The starting design was an antibody Fv set against bacterial peptide methionine sulfoxide reductase, MsrA.

Target: MSEIAVFGAGCFWGVEERFRTLSGVNSTEVGYCGGNLPNPSYKEVCTGTTDHAEVVKIDFNPRDITYRELLDIFFRSHNPTTLNRQGPDVGTQYRSVVFYSTEEQKVIAEEVLKEQQESGRFDLPIVTQIVELNNYFAAEEYHQKYLYKKGVTSCGL

Starting design: VH: QVQLVQSGAEVKKPGASVKVSCKGSGYTSIDSVIHWVRQAPGQRLEWIGEILAINGKAKYNQKFKGRVTLTVDISASTAYMELSSLRSEDTAVYYCARSPLGSSLLHGIDIWGQGTLVTVSS VL: DVVMTQSPLSLPVTPGEPASISCRSSQSTDSEDEPIVINWYLQKPGQSPQLLIYGGSNRFSGVPDRFSGSGSGTDFTLKISRVEAEDVGVYYCMQASLDSETFGQGTKVEIK

Backbone model:
């Protein structure tokens, strides 16, 4: 059994490694999503002019890890309050975004966002976009599992 | 503010070893890459190697492989570089430095230690 | 091994004038197999190096906008639109890949 989640939370190298090692995640793929340019290159996306987000596509078994649990990890693993930026990485490609593929995913994502906003964990409003999945393109092979290839077996927060 | 504070200057004889420490102050994240770079007097910067703070896995510039050992003590927030079989040409300032793992800055070295002068003289 | 070649190696400048430093890599940033990343550092006299530009053209936080990086393929340039006295020091380009990092020879910028 598998389901797909697609998240943007800044540079996709670190985001992929965070999810790749979770029990219940079958596989990950990094890519570009939500922009206007088909089949973009990393270099093209890095111009910040394509409106693509850097994303991780997560293939998971919902019996082993739920979409809600993935969203909880997503919000804990980055700063969701910085518009079109993640730390030192400035640009629309680094935006906090959830690309949902079903109405159920949309509802759950909206619920988790509200819970996170009300939790008191963040001093500023959450700016995470919740958008229907569209225009996903896999990134170049050398970007896949980048931190794993560098020698990391897991990343901290 | 994150800082890297290195151990003090060393004077060594040829054939000896030196171990330079690099302590994170204000926190060095375990999701950091710790680099070691040296600079001989009047020379360019030279990358020695790097170590992943999270798991202690190191990579070395081939020039130094076999003579250099990089380690990390996560509990003490301290990285170490040990260079053995010292020669006069190893006289240099040795820097530790950091890059973040989870950022497009991964290969950008954004935090540098103050440097440790190692002098090798007979 | 990637070789990084800077020119010029010495650059005397007059304050208020522009400066330009070139860097050439033996391996292209456009390689599909293992592209390299190009960064620029400044080492002021008596100080540790500091990051100026990463990823070829992105200014690091706190770096004045008179500094800019450009280039692609094998050829990269650091420009200072109007040199100030505080900009003296040695400028290094650096390539990085998964396996290695290499500095150029450095360009010494000094007031003439």
């Amino acid at each position: 059994m598998s389901e797909i989640a697609v998240f943007g939370a800044g540079c996709f190298w670190g985001v992929e490694e965070r999810f790749r090692t979770l029990s219940g995640v079958n596989s990950t793929e990094v890519g570009y999503c939500g922009g206007n340019l088909p089949n973009p290159s990393y270099k093209e996306v890095c111009t910040g002019t394509t409106d693509h987000a850097e994303v991780v596509k997560i293939d998971f078994n919902p019996r082993d890890i739920t979409y809600r649990e993935l969203l909880d990890i997503f919000f804990r693993s980055h700063n969701p309050t910085t518009l079109n930026r993640q730390g030192p990485d400035v640009g629309t490609q680094y935006r906090s975004v959830v690309f949902y593929s079903t109405e159920e995913q949309k509802v759950i994502a909206e619920e988790v966002l509200k819970e996170q906003q009300e939790s008191g964990r963040f001093d500023l409003p959450i700016v995470t976009q919740i958008v229907e999945l569209n225009n996903y393109f896999a990134a170049e092979e050398y970007h896949q599992k980048y931190l794993y290839k560098k020698g990391v077996t897991s990343c901290g927060l | 503010q994150v800082q890297l504070v290195q151990s003090g200057a060393e004077v060594k004889k040829p054939g000896a070893s030196v171990k330079v420490s690099c302590k994170g102050s204000g926190y060095t994240s375990i999701d950091s890459v710790i680099h070691w770079v040296r600079q001989a007097p009047g020379q360019r910067l030279e990358w020695i190697g790097e170590i992943l703070a999270i798991n202690g896995k190191a990579k070395y510039n081939q020039k130094f492989k076999g003579r250099v050992t990089l380690t990390v003590d996560i509990s003490a927030s301290t990285a170490y570089m040990e260079l053995s079989s010292l020669r006069s040409e190893d006289t240099a300032v040795y820097y530790c430095a950091r890059s973040p793992l989870g950022s497009s800055l991964l290969h950008g070295i954004d935090i540098w230690g103050q440097g440790t002068l190692v002098t090798v003289s007979s | 091994d990637v070789v990084m070649t800077q020119s010029p190696l010495s650059l005397p400048v007059t304050p208020g004038e522009p400066a330009s430093i070139s860097c050439r890599s033996s391996q292209s940033t456009d390689s599909e197999d293992e592209p390299i990343v190009i960064n620029w550092y400044l080492q002021k006299p008596g100080q540790s190096p500091q990051l100026l530009i990463y990823g070829g053209s992105n200014r690091f936080s706190g770096v004045p906008d008179r500094f800019s990086g450009s280039g692609s393929g094998t050829d990269f340039t650091l420009k200072i639109s109007r040199v100030e006295a505080e900009d003296v020091g040695v400028y290094y380009c650096m390539q990085a890949s998964l396996d290695s990092e290499t500095f150029g020879q450095g360009t010494k910028v000094e007031i003439k």

All structures and outcomes here were computed, and none came from an assay. Numbering is sequential along each chain; binder residues are marked heavy or light, and all others are the target's.

Heavy CDR-H2 lay along target K150 and the loop after it, with heavy E50 forming a salt bridge to that lysine. CDR-H3 reached from target W13 and Y146 to the loop carrying P88 and D89. The light chain met target K43, P88, Y142, Y146 and K150.

Trial 1 was light P35->L in CDR-L1. The variant was predicted to bind far more avidly than the starting design. Proline had rested against target Y142 alone, whereas leucine also reached W13 and Y42. The longer hydrocarbon side chain probably filled this aromatic patch better. Elsewhere, light L98 gained a backbone hydrogen bond to target K150, and heavy L106 let go of target Y146 and K150. This variant became the incumbent.

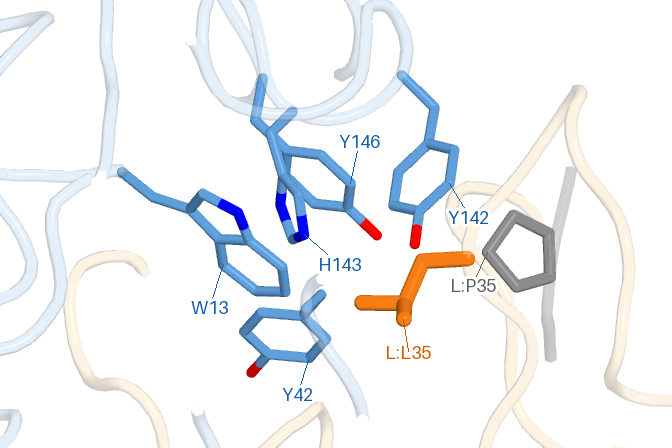
Light P35->L beside target W13, Y42 and Y142, with the old side chain gray, the new one orange and target residues blue. Dashes in these pictures mark polar contacts in a single prediction; the discussion ignores those that don't recur across predictions.

Trial 2, heavy S104->A/light E101->Y, gave a large predicted affinity gain. In CDR-H3, serine had touched target C11 and Y94 and hydrogen-bonded to D89. Alanine kept Y94 and held D89 through its backbone, while heavy S103 gained a bond to the same aspartate. In CDR-L3, tyrosine grazed target K150, where glutamate had made no lasting contact. Neither mutation could be credited alone, and both were carried forward.

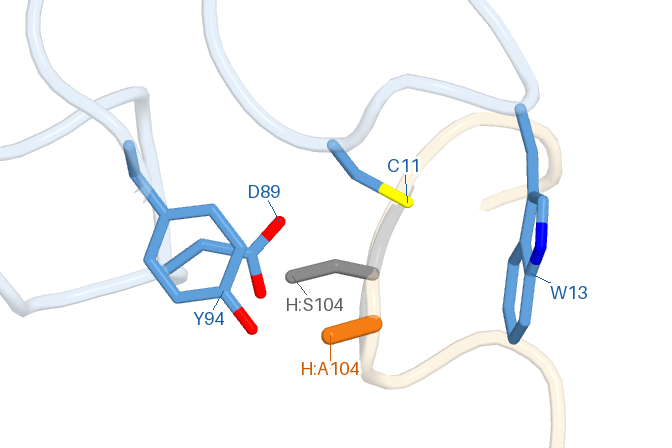
Heavy S104->A with target C11, W13, D89 and Y94.

In trial 3, predicted affinity for heavy S103->G/light E34->D went down sharply. Glycine lacked the hydroxyl that had bonded to target D89, and CDR-H3 contacts shifted: new backbone bonds formed, but heavy A104 lost target D89 and Y94, and heavy L106 lost target W13. Light D34 traded a faint touch on target Y142 for a hydrogen bond to Y146, apparently too little to compensate.

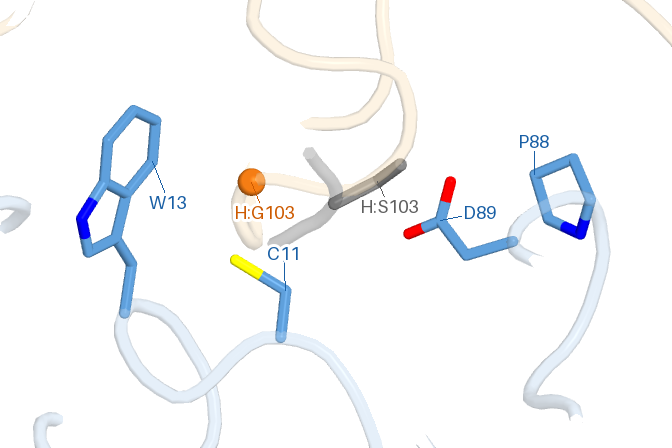
Heavy S103->G with target C11, W13, P88 and D89.

Trial 4, heavy S103->M/light D33->Y, was expected to bind far less avidly than the incumbent. The variant could not be placed reliably, so its contacts were unknown. Methionine could not supply the serine's hydrogen bond to target D89, a plausible cost, although the CDR-L1 tyrosine, replacing an aspartate that only skimmed target Y142, may also have contributed.

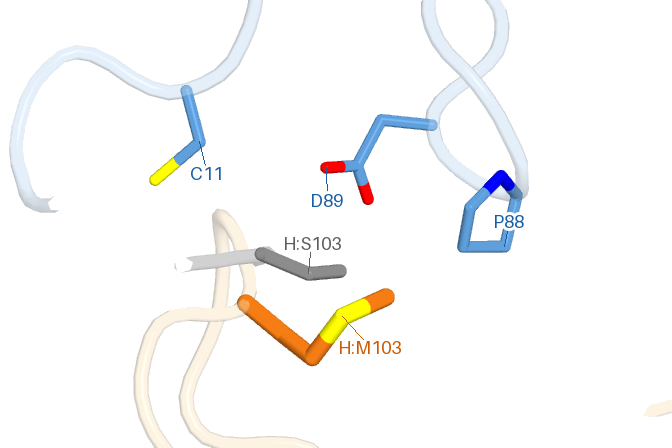
The site of heavy S103->M with target C11, P88 and D89.

Trial 5, heavy L52->T in CDR-H2, gave a predicted affinity loss. Leucine had lain across target K150, G151 and V152, while threonine only just reached V152. Heavy A104 also lost target Y94. The shorter, more polar side chain probably covered this stretch of the target less well.

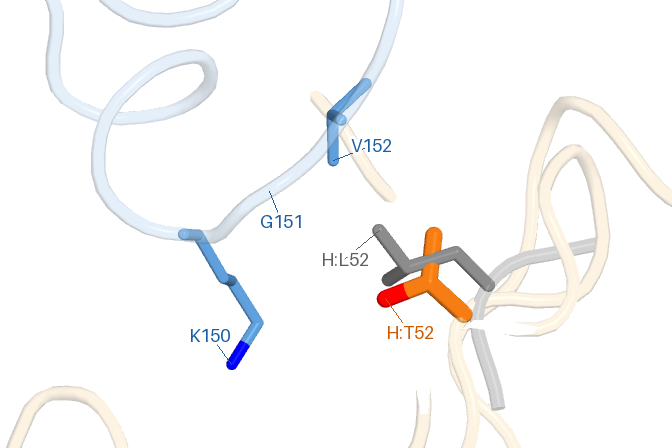
Heavy L52->T with target K150, G151 and V152.

In trial 6, predicted affinity for heavy L105->M in CDR-H3 stayed about the same. Both side chains leaned on target P88, suggesting that either flexible hydrophobic residue could cover the proline ring. The incumbent kept its leucine.

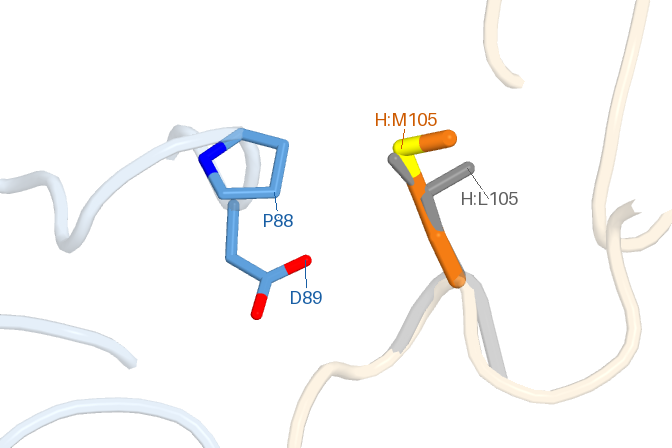
Heavy L105->M with target P88 and D89.

Trial 7, heavy G102->S/light S31->T, was predicted to bind much less avidly than the incumbent. The CDR-H3 glycine had brushed target C11, G14 and L147. Serine settled against C11, and neighbouring heavy S103 met target W13 but lost its bond to D89. Heavy I54 and heavy K59 also lost their holds on target L157 and K150. Light position 31 grazed target Y142 either way, so the heavy-chain rearrangement seemed the likelier cause, though the mutations were not separated.

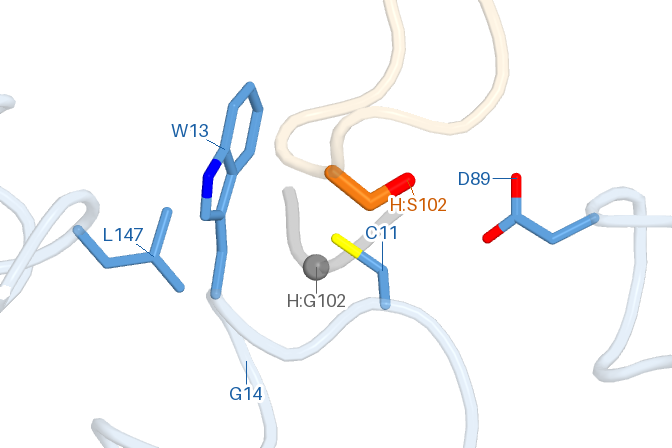
Heavy G102->S with target C11, W13, G14, D89 and L147.

Trial 8, heavy A104->G/light Y101->I, brought a predicted affinity loss. Glycine retained the backbone bond to target D89 but, lacking a methyl group, no longer touched Y94. Isoleucine gave up the tyrosine's slight contact with target K150. Heavy L105 also left target P88 amid other shifts. Reduced packing or a looser CDR-H3 could have explained the result, as could the light-chain mutation.

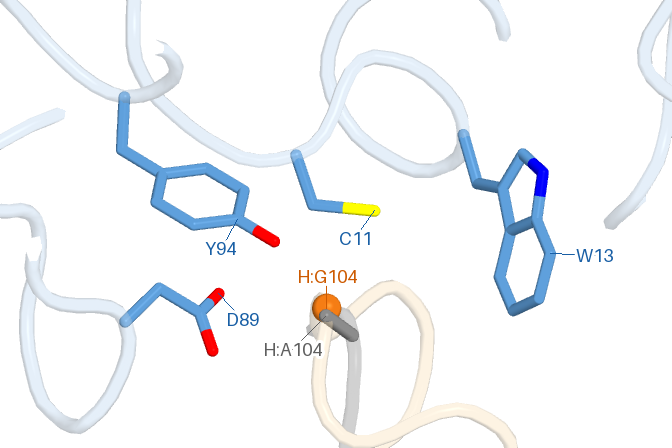
Heavy A104->G with target C11, W13, D89 and Y94.

In trial 9, predicted affinity for heavy N55->Y/heavy L101->D fell steeply. No dependable pose emerged. In the incumbent, the CDR-H2 asparagine had hydrogen-bonded to the backbone of target G151, and the CDR-H3 leucine had sat against target L147 and V152. A bulky ring might have disrupted the first site, and a carboxylate would likely have been costly to bury at the second.

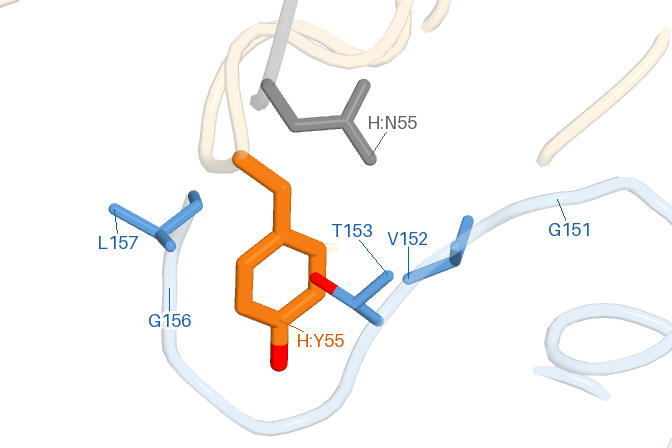
The site of heavy N55->Y with target G151, V152 and T153.

Trial 10, light L35->T/light L98->I, was expected to bind less avidly than the incumbent. Threonine still met target W13, Y142 and Y146 but no longer reached Y42. In CDR-L3, isoleucine preserved the leucine's contacts with target Y146, K149 and K150. Thinner coverage of the aromatic patch was therefore the more plausible cause, even though heavy H107 picked up target W13.

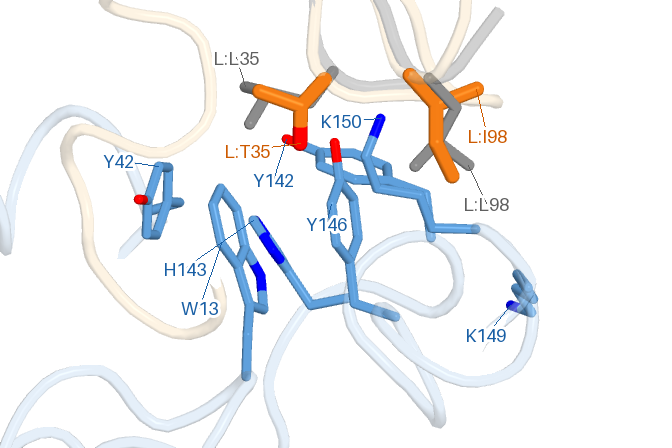
Light L35->T/light L98->I with target W13, Y42, Y142, Y146, K149 and K150.

Trial 11, heavy G102->F/heavy I109->F, both in CDR-H3, gave a predicted affinity gain. Where glycine had merely skimmed the target, heavy F102 laid its ring against target L147, plausibly burying more hydrophobic surface. Heavy position 109 had no persistent target contact before or after, although an indirect effect on the loop could not be excluded. Both phenylalanines entered the incumbent.

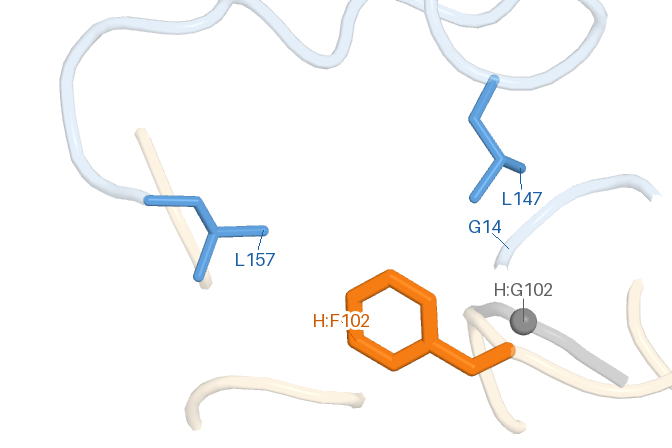
Heavy G102->F with target G14, L147 and L157.

In trial 12, predicted affinity for heavy I54->Y/light L35->G dropped a long way. The modelled pose was too uncertain to read. Glycine removed the side chain that had spanned target W13, Y42, Y142 and Y146, which fitted the poorer showing of designs with proline or threonine there. The effect of exchanging the CDR-H2 isoleucine on target L157 for a larger ring remained unresolved.

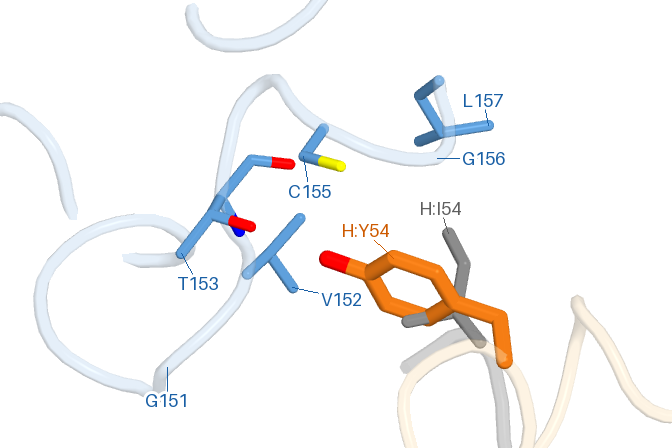
Heavy I54->Y, laid onto the incumbent's pose, with target C155, G156 and L157.

Trial 13, light S31->L/light L98->Y, was predicted to bind less avidly than the incumbent. Tyrosine kept the contacts with target Y146, K149 and K150 and added hydrogen bonds to the backbone of both lysines. However, light L31 lost the serine's faint touch on target Y142, and light Y101 lost a hydrogen bond it had made to target K150 in the incumbent. These exchanges did not clearly explain the decline.

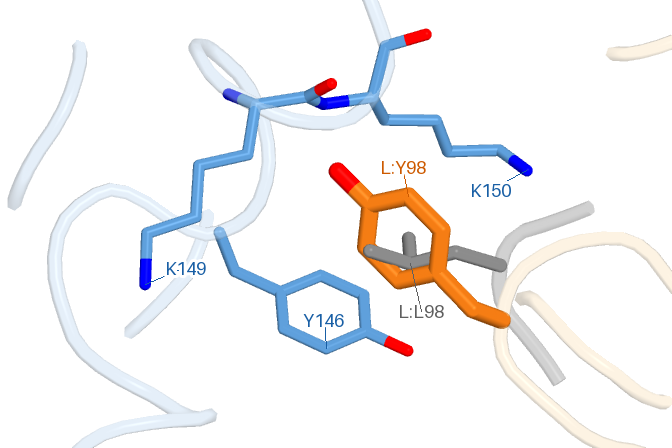
Light L98->Y with target Y146, K149 and K150.

Trial 14, heavy L106->Q/light L98->I, came out at roughly predicted affinity parity. In CDR-H3, glutamine stayed on target W13 and exchanged Y146 for K150. Isoleucine again reproduced the contacts of light L98, which strengthened the suspicion of light T35 in trial 10. The bond from light Y101 to target K150 disappeared here too, so it seemed dispensable. Neither mutation was kept.

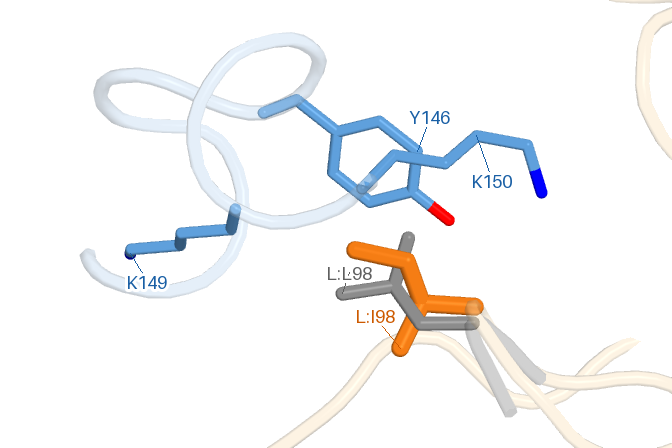
Light L98->I with target Y146, K149 and K150.

In trial 15, predicted affinity for heavy S103->N/heavy A104->S went down greatly. Both positions had hydrogen-bonded to target D89, and both now only grazed it. The contact with target Y94 vanished, and heavy L106 left target Y146. Since both new residues could donate hydrogen bonds, the aspartate appeared to need a particular geometry as well as polar partners.

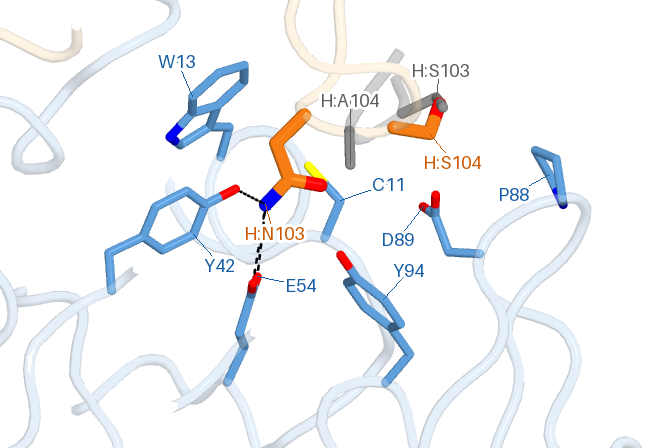
Heavy S103->N/heavy A104->S, with the old binder laid onto the new pose, beside target C11, W13, D89 and Y94.

The best design overall came from trial 11 and was predicted to bind far better than the start, with a confidently modelled interface. It carried heavy G102->F/S104->A/I109->F and light P35->L/E101->Y.

Final design: VH: QVQLVQSGAEVKKPGASVKVSCKGSGYTSIDSVIHWVRQAPGQRLEWIGEILAINGKAKYNQKFKGRVTLTVDISASTAYMELSSLRSEDTAVYYCARSPLFSALLHGFDIWGQGTLVTVSS VL: DVVMTQSPLSLPVTPGEPASISCRSSQSTDSEDELIVINWYLQKPGQSPQLLIYGGSNRFSGVPDRFSGSGSGTDFTLKISRVEAEDVGVYYCMQASLDSYTFGQGTKVEIK

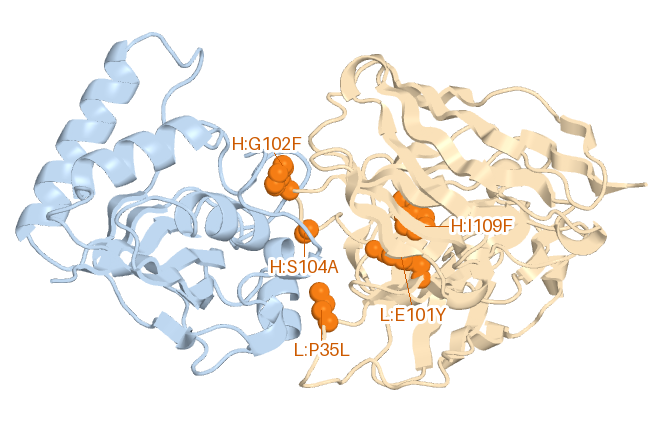
The final complex, with the target pale blue, the binder pale orange and side chains that differ from the start as orange spheres.

The predictions favored hydrophobic coverage around a few well-placed polar contacts. The clearest evidence, from single mutations, supported leucine at light 35 across target W13, Y42, Y142 and Y146, and leucine at heavy 52 against target K150 and G151. Paired mutations pointed to the small hydroxyl side chain of heavy S103 for target D89, heavy A104 for a backbone bond to that aspartate and a methyl against target Y94, and hydrophobic heavy L101 and heavy F102 for target V152 and L147. Heavy N55 bonded to the backbone of target G151, while heavy E50 and heavy K59, never varied, held target K150.

There was room for methionine at heavy 105 and, together, glutamine at heavy 106 and isoleucine at light 98. The predictions disfavored shortening light L35 or heavy L52, and every variant that cost heavy S103 its bond to target D89 fared far worse. With less certainty, they also argued against a charge at heavy 101 and tyrosine at heavy 54, heavy 55 or light 98.